The minibinder covered a patch of helices and loops on a metazoan glutathione-specific gamma-glutamylcyclotransferase. On this surface, methionines and other nonpolar residues lay among threonines, serines and charged side chains.

Target sequence: MGFNAETADSSGSVVWVFGYGSLLWKTNFPYKRKVIGFVKGYDRRFWQASVKHRGTTEMPGRVVTLVKNNEGVTWGIAFEVKPSDVPEVIAYLDKRECGGYTTQEVTFHPHDPSHREPFKVLVYIATESNPNYLGPQTIESLATRIVMSTGESGPNTEYVLELAKSMKEIAPHVPDEHLYGLSEKVKSLLRT

Starting binder, 64 residues: MAEILSDEAALELRAAIEEFPSYKSLKRYIKLFYKGGKGLGVPKKIMKFLKKELKEFKKKKEAQ

Modelled complex:
Amino acid sequence: MGFNAETADSSGSVVWVFGYGSLLWKTNFPYKRKVIGFVKGYDRRFWQASVKHRGTTEMPGRVVTLVKNNEGVTWGIAFEVKPSDVPEVIAYLDKRECGGYTTQEVTFHPHDPSHREPFKVLVYIATESNPNYLGPQTIESLATRIVMSTGESGPNTEYVLELAKSMKEIAPHVPDEHLYGLSEKVKSLLRT
Amino acid sequence: MAEILSDEAALELRAAIEEFPSYKSLKRYIKLFYKGGKGLGVPKKIMKFLKKELKEFKKKKEAQ
């Protein structure tokens, strides 16, 4: 039931991709421009196990997904992919998110004065049916796992700290008790 | 161990360590963890905990 990249691409249409995790500092695909803003109806939560990039099967890490919440607002960046690049970018993202993330089309609300109208974006979500989806975890449990996990992309602590740094750069005025609480707990554990 | 980990967290870590298939695989993981953490700082107490658990893992495997 997810987004069909080939159907969306067949008309030569622009595709926007919404980043809310590592895409914020580790984009690694061509894009024409990026726009800061948010999607409604979702919370960003470190409730997905990482068994390759930020952990291993024996010592899984924790990375973000989006979880449904009618009152939720998740800030991030929408990346404009020009029509000629869409097949390559979608293939790259499908491979990067091979852990069973589904694609969904959601409404993005720009925060940029020069681009005020909401528009549809593609987003990768690990749903509750994903085999690595863990569901709710306490900040204490998350931080403990994170400081002991590392994978092919490096320590899981790097992922958390880079995401918090990115969010402070793009939306410094937006509270995020989950992300910033986790980041502070991780920093505290690293200092011991 | 209680200085940086709660009792609950320590139990979770030990359970995860028991899932490693061999002493060699756990030793390789600890090396990877140390190497990956150099840029951010490697917490001495966590490294000490992991090294202790590696020794205990070896003793368990030798005892069968």
């Amino acid at each position: 039931m997810g987004f069909n990249a080939e159907t969306a691409d067949s008309s030569g249409s622009v595709v926007w991709v919404f980043g809310y995790g590592s895409l914020l500092w580790k984009t690694n695909f061509p894009y024409k421009r990026k726009v800061i803003g948010f999607v409604k109806g979702y919370d960003r939560r470190f409730w997905q196990a990482s068994v390759k990039h930020r952990g291993t099967t024996e010592m899984p890490g924790r990375v973000v997904t989006l979880v449904k919440n009618n009152e939720g607002v998740t800030w991030g960046i929408a990346f404009e992919v020009k029509p000629s690049d869409v097949p390559e970018v979608i293939a790259y993202l499908d491979k990067r998110e091979c852990g069973g993330y589904t694609t969904q089309e959601v409404t993005f609300h720009p925060h940029d004065p020069s681009h005020r109208e909401p528009f549809k974006v593609l987003v990768y979500i690990a749903t509750e049916s994903n085999p690595n989806y863990l569901g709710p975890q306490t900040i204490e449990s998350l931080a403990t796992r994170i400081v002991m996990s590392t994978g092919e992309s490096g320590p899981n602590t790097e992922y958390v700290l880079e995401l918090a740094k990115s969010m402070k750069e793009i939306a410094p005025h937006v509270p995020d008790e989950h992300l910033y609480g986790l980041s502070e707990k991780v920093k505290s554990l690293l200092r011991t | 161990m209680a200085e940086i980990l709660s009792d609950e967290a320590a139990l979770e870590l030990r359970a995860a360590i028991e899932e490693f298939p061999s002493y060699k695989s756990l030793k390789r993981y600890i090396k990877l963890f140390y190497k990956g953490g150099k840029g951010l700082g490697v917490p001495k107490k966590i490294m000490k905990f992991l090294k202790k658990e590696l020794k205990e893992f070896k003793k368990k495997k030798e005892a069968q």

All structures and binding effects described here, however plausible, were computed rather than measured. Each variant carried binder mutations made on the best design so far, called the template, and was compared with it.

## Variant 1: Ile4Glu/Ala16Met

Predicted binding after Ile4Glu/Ala16Met was worse than that of the template. In the starting binder, Ile4 in the N-terminal loop rested against target Thr192, and Ala16 in helix 1 against target Met59. The variant could not be placed reliably on the target, and the effects of the two mutations could not be separated.

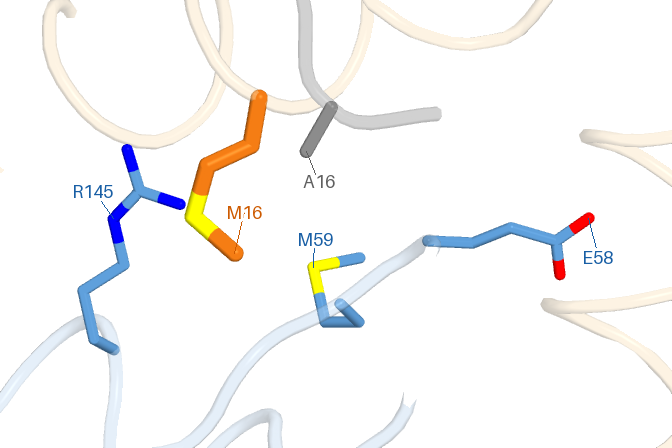
Ala16Met near target Glu58, Met59 and Arg145, with the old side chain in gray, the new one in orange and target residues in blue. Here and below, any dashes link polar atoms that lie close in one sampled model; the discussion ignores those that don't recur across predictions.

## Variant 2: Leu13His

The Leu13His variant was judged a weaker binder in the prediction. Leu13, in binder helix 1, had packed against target Met59 and Met148. No dependable pose emerged, but a polar imidazole probably suited these methionines less well than leucine did.

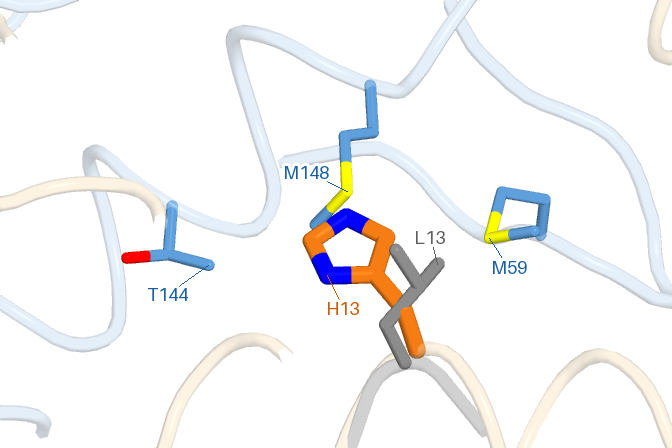
Leu13His laid onto the template's pose, with target Met59, Thr144 and Met148.

## Variant 3: Leu5Tyr/Lys45Gln

Leu5Tyr/Lys45Gln hurt predicted binding. Binder Leu5, in a loop, had made no lasting target contact, and Lys45 in helix 3 only grazed target Thr192. The variant's position was uncertain, and the old contacts did not explain the loss.

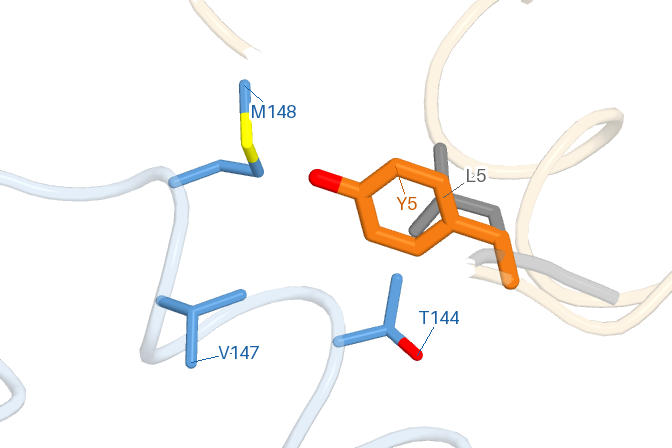
Leu5Tyr with target Thr144, Val147 and Met148.

## Variant 4: Tyr29Val/Lys45Leu

Tyr29Val/Lys45Leu pushed computed binding downward. Tyr29, in binder helix 2, had lain against target Thr56, Met59 and Thr150 and hydrogen-bonded to the backbone of Met148 and Thr150. Valine lacks both the reach and the hydroxyl for this role, a likely cause, although the pose was unresolved and Lys45Leu also removed a charge.

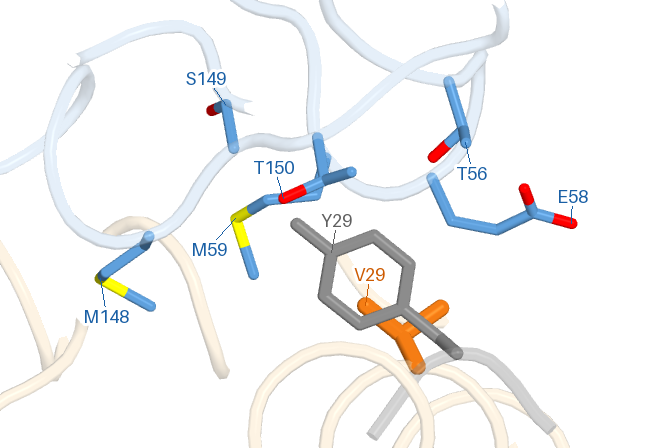
Tyr29Val with target Thr56, Met59, Met148 and Thr150.

## Variant 5: Tyr29Val/Phe33His

With Tyr29Val/Phe33His installed, the binder was predicted to be inferior. Binder Phe33, one helical turn from Tyr29, had covered target Val147, Met148 and Thr150. Removing one ring and making the other polar may have eroded this face of helix 2, though there was no reliable complex to inspect.

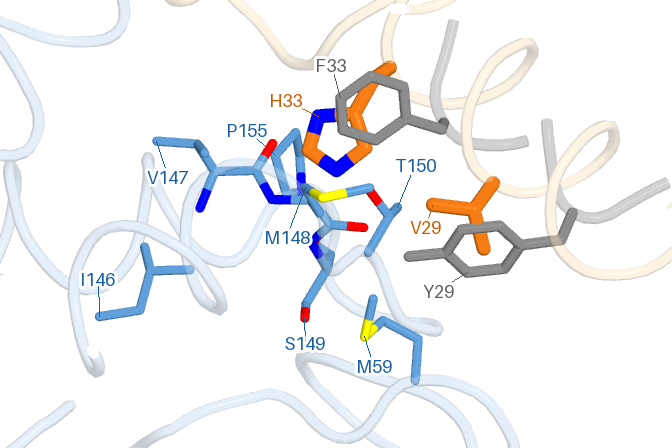
Tyr29Val/Phe33His with target Met59, Val147, Met148 and Thr150.

## Variant 6: Tyr29Phe/Glu56Lys

Modelled binding after Tyr29Phe/Glu56Lys fell below that of the template, and the pose was undefined. Phenylalanine kept the ring but lacked the hydroxyl that could bond to the target backbone. Binder Glu56, in helix 3, had no stable target contact, so the hydroxyl was the likelier explanation, but the charge reversal could not be excluded.

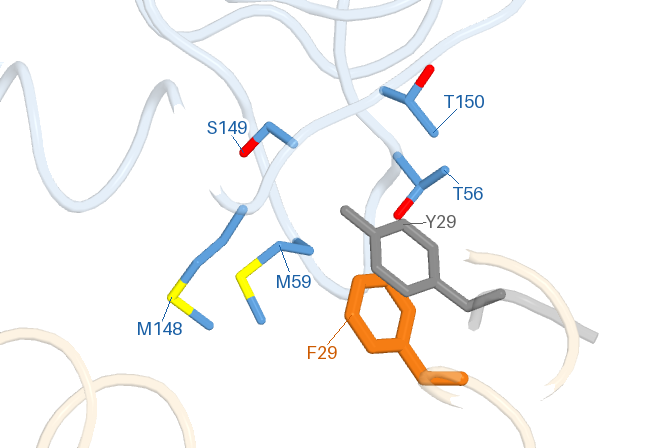
Tyr29Phe with target Thr56, Met59, Met148 and Thr150.

## Variant 7: Ala16Lys/Pro21His

Set against the template, Ala16Lys/Pro21His was predicted to bind worse. Lysine brought a charge to a site beside target Met59, while histidine replaced a binder loop proline that had brushed target Glu58. Either the charge or a loosened loop might have been responsible, as no trustworthy pose distinguished them.

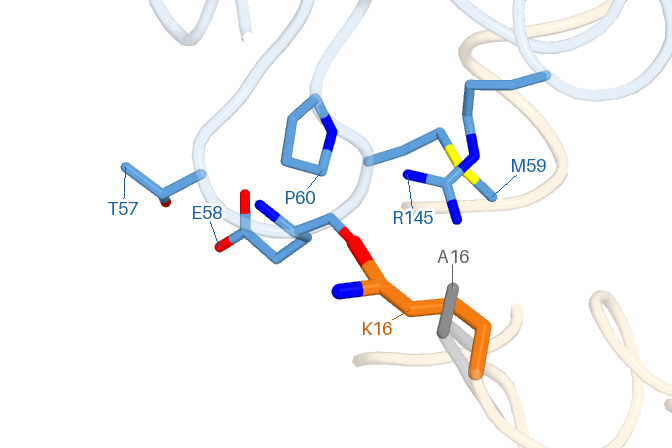
Ala16Lys with target Glu58, Met59 and Arg145.

## Variant 8: Ala9Thr/Tyr29Trp

Ala9Thr/Tyr29Trp impaired computed binding and left the binder's placement unclear. Ala9, in binder helix 1, had scarcely reached target Thr144. The bulkier indole may have fitted poorly where tyrosine met the target backbone, although threonine, a weaker helix former than alanine, could also have contributed.

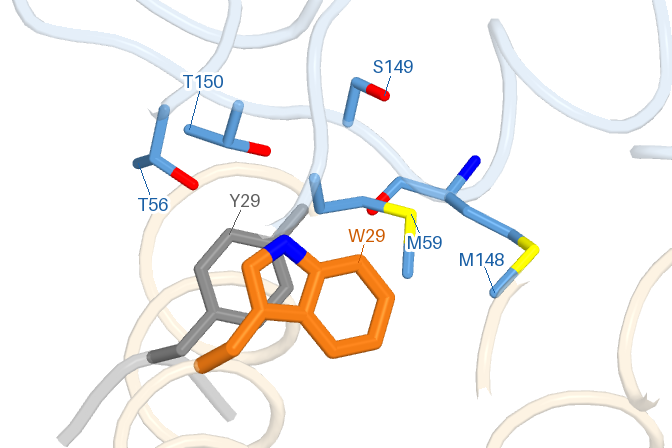
Tyr29Trp with target Thr56, Met59, Met148 and Thr150.

## Variant 9: Glu12Gln

Glu12Gln left predicted binding essentially unmoved, and the starting design remained the template. Glu12, in binder helix 1, had lightly touched target Ser141 and Arg145. Glutamine kept only the faint Ser141 contact, while binder Lys45 settled against target Thr192. The negative charge apparently mattered little in this background.

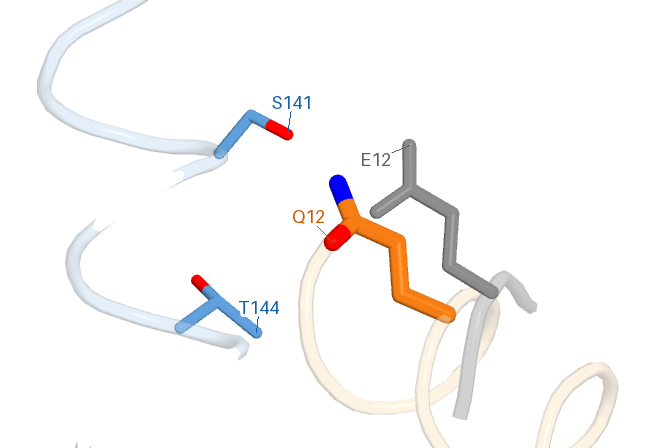
Glu12Gln with target Ser141 and Thr144.

## Variant 10: Leu13Met

With Leu13Met installed, the binder was predicted to be far superior, and it became the template. Leucine had contacted target Met59 and Met148, whereas methionine lay against Thr144 and Met148. Binder Ser6 and Glu12 gained hydrogen bonds to target Glu140 and Ser141, respectively, and binder Leu40 exchanged target Thr157 for Pro155. The flexible, unbranched side chain, still nonpolar unlike histidine, may have let helix 1 seat better along the target helix.

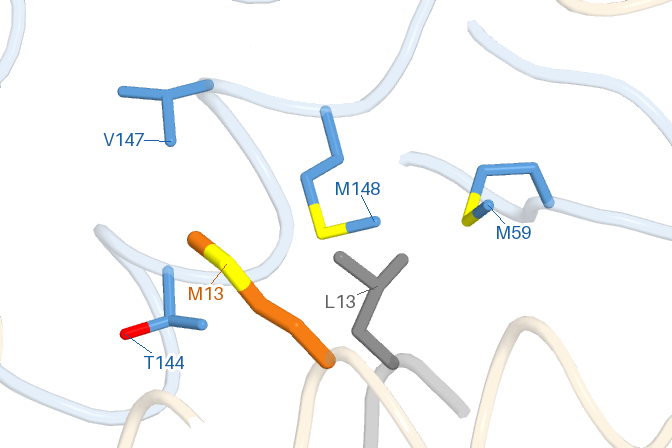
Leu13Met with target Met59, Thr144 and Met148.

## Variant 11: Ile46Val

Computed binding after Ile46Val was poorer than that of the new template. This residue of binder helix 3 switched from target Val147 to Met148. The hydrogen bonds just gained by binder Ser6 and Glu12 disappeared, as did the contact of Met13 with target Thr144. The slightly shorter side chain thus appeared to alter how helix 1 sat, and Ile46 was kept.

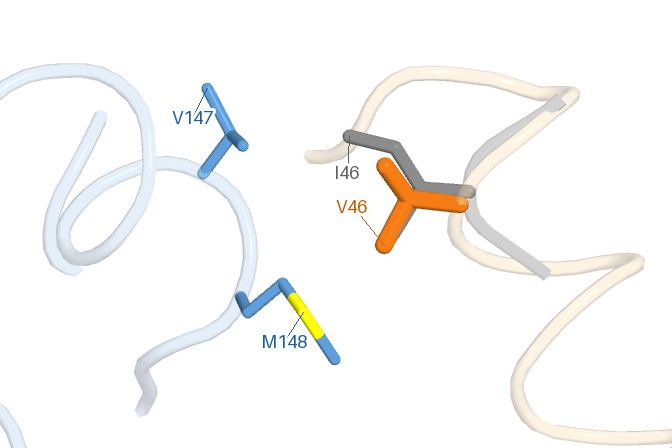
Ile46Val with target Val147 and Met148.

## Variant 12: Ile4Glu/Ala16Met

Ile4Glu/Ala16Met, now made on the Met13 template, was judged better in predicted binding and was carried forward. Binder Met16 kept alanine's contact with target Met59 and also reached Thr144, Arg145 and Met148. Binder Glu4 did not retain the contact with target Thr192. Also lost were the hydrogen bond from binder Ser6 to target Glu140 and a salt bridge from binder Glu12 to target Arg145.

The broader packing of Met16 plausibly outweighed these losses, although neither mutation was tested alone. The same pair had been unfavorable in variant 1, which suggested that its benefit depended on Met13, one helical turn from position 16.

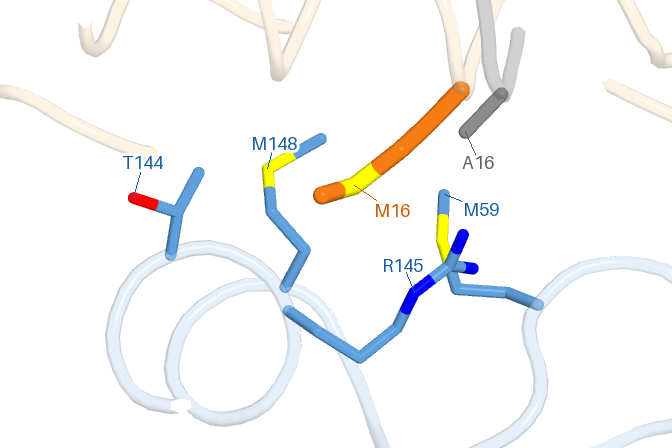
Ala16Met with target Met59, Thr144, Arg145 and Met148.

## Variant 13: Phe33His

Phe33His severely hurt predicted binding. In the template, the phenyl ring rested on target Met148 and Thr150, whereas the histidine variant had no credible pose. Tested alone this time, the mutation suggested that a smaller, more polar ring could not replace that hydrophobic packing.

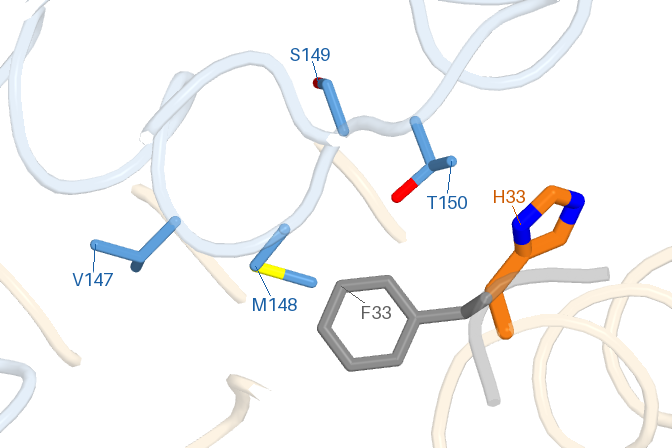
Phe33His with target Val147, Met148 and Thr150.

## Variant 14: Leu32Arg/Phe33Tyr

Leu32Arg/Phe33Tyr drove modelled binding downward. In binder helix 2, Arg32 kept leucine's contact with target Thr150. Tyr33 stayed on target Met148 and hydrogen-bonded to the Val147 backbone, but no longer packed against Thr150. Binder Glu12 regained its salt bridge to target Arg145, while binder Tyr29 lost target Thr56. The added polar bonds seemingly did not repay the disturbed packing, though neither mutation could be singled out.

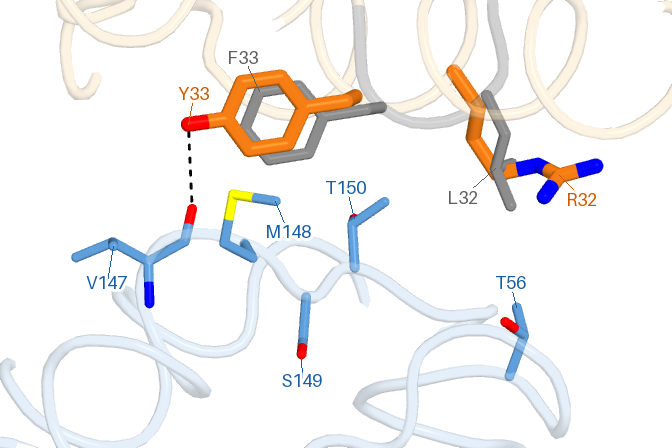
Leu32Arg/Phe33Tyr with target Thr56, Val147, Met148 and Thr150.

## Variant 15: Glu3Asp/Gly37Asn

With Glu3Asp/Gly37Asn in place, the design was expected to be a superior binder, and it became the template. Binder Asp3, in the N-terminal loop, skimmed target Arg191 and Thr192 as glutamate had, and now Ser188 too. In helix 2, Asn37 packed against target Pro155, which glycine had hardly touched. This fuller contact was a plausible source of the gain, but the mutations were only tested together.

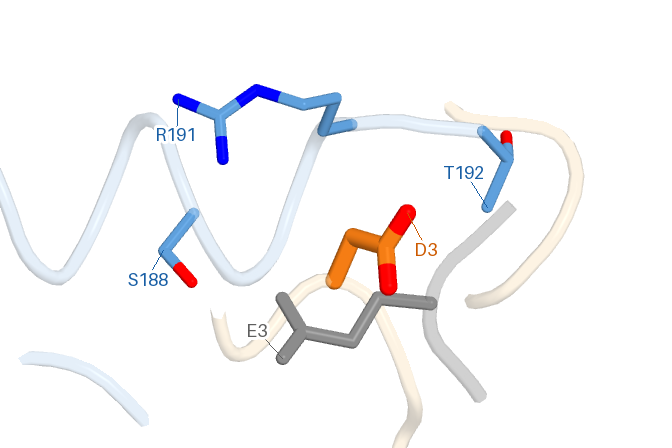
Glu3Asp with target Ser188, Arg191 and Thr192.

## Variant 16: Asp3Tyr/Phe20Glu

Predicted binding after Asp3Tyr/Phe20Glu was far worse than that of the template, with no reliable placement. Binder Asp3 had made only glancing contacts, whereas Phe20, in the loop after helix 1, had lain across target Glu58 and Met59. Replacing that ring with a negative charge beside target Glu58 was probably costly, although a contribution from Asp3Tyr remained possible.

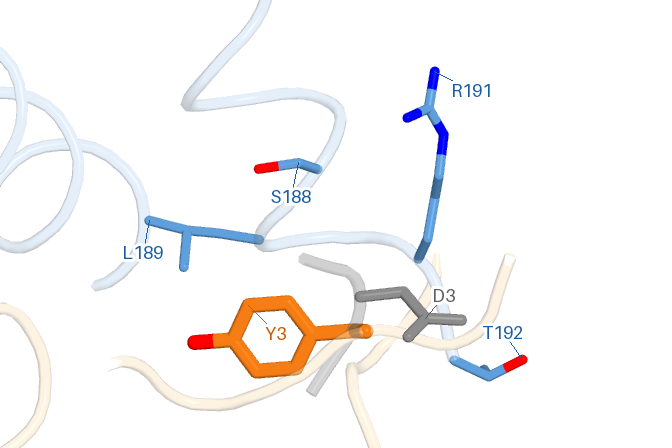
Asp3Tyr with target Ser188, Leu189, Arg191 and Thr192.

## The final design and the target's preferences

The best design was variant 15, which carried Glu3Asp/Ile4Glu/Leu13Met/Ala16Met/Gly37Asn relative to the start. It was predicted to bind far better than the starting binder, with a confidently modelled interface.

Final sequence: MADELSDEAALEMRAMIEEFPSYKSLKRYIKLFYKGNKGLGVPKKIMKFLKKELKEFKKKKEAQ

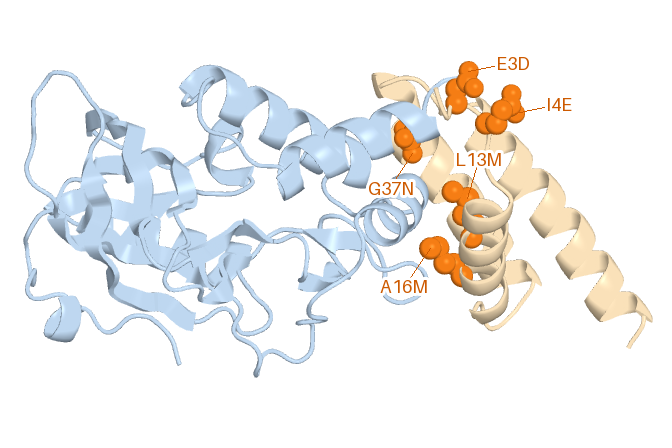
The final complex, with the target in pale blue, the binder in pale orange and the side chains that differ from the start as orange spheres.

The predictions favored a binder that surrounded target Met59 and Met148 with nonpolar side chains. On binder helix 1, this meant methionine at position 13 and, with that in place, methionine at 16 (introduced with Glu4), supported by Ile17 and the nearby Phe20. On helix 2, it meant tyrosine at 29, combining packing with hydrogen bonds to the target backbone, and phenylalanine at 33. Binder Leu50 also met target Met148. Around this core, binder Glu12 hydrogen-bonded to target Ser141 and Thr144, and binder Asn37 and Leu40 covered target Pro155.

The predictions disfavored histidine at binder position 13 or 33 and shortening Ile46 to valine. On the weaker evidence of paired mutations, they also disfavored replacing Tyr29, placing lysine at 16 or glutamate at 20, and making positions 32 and 33 more polar.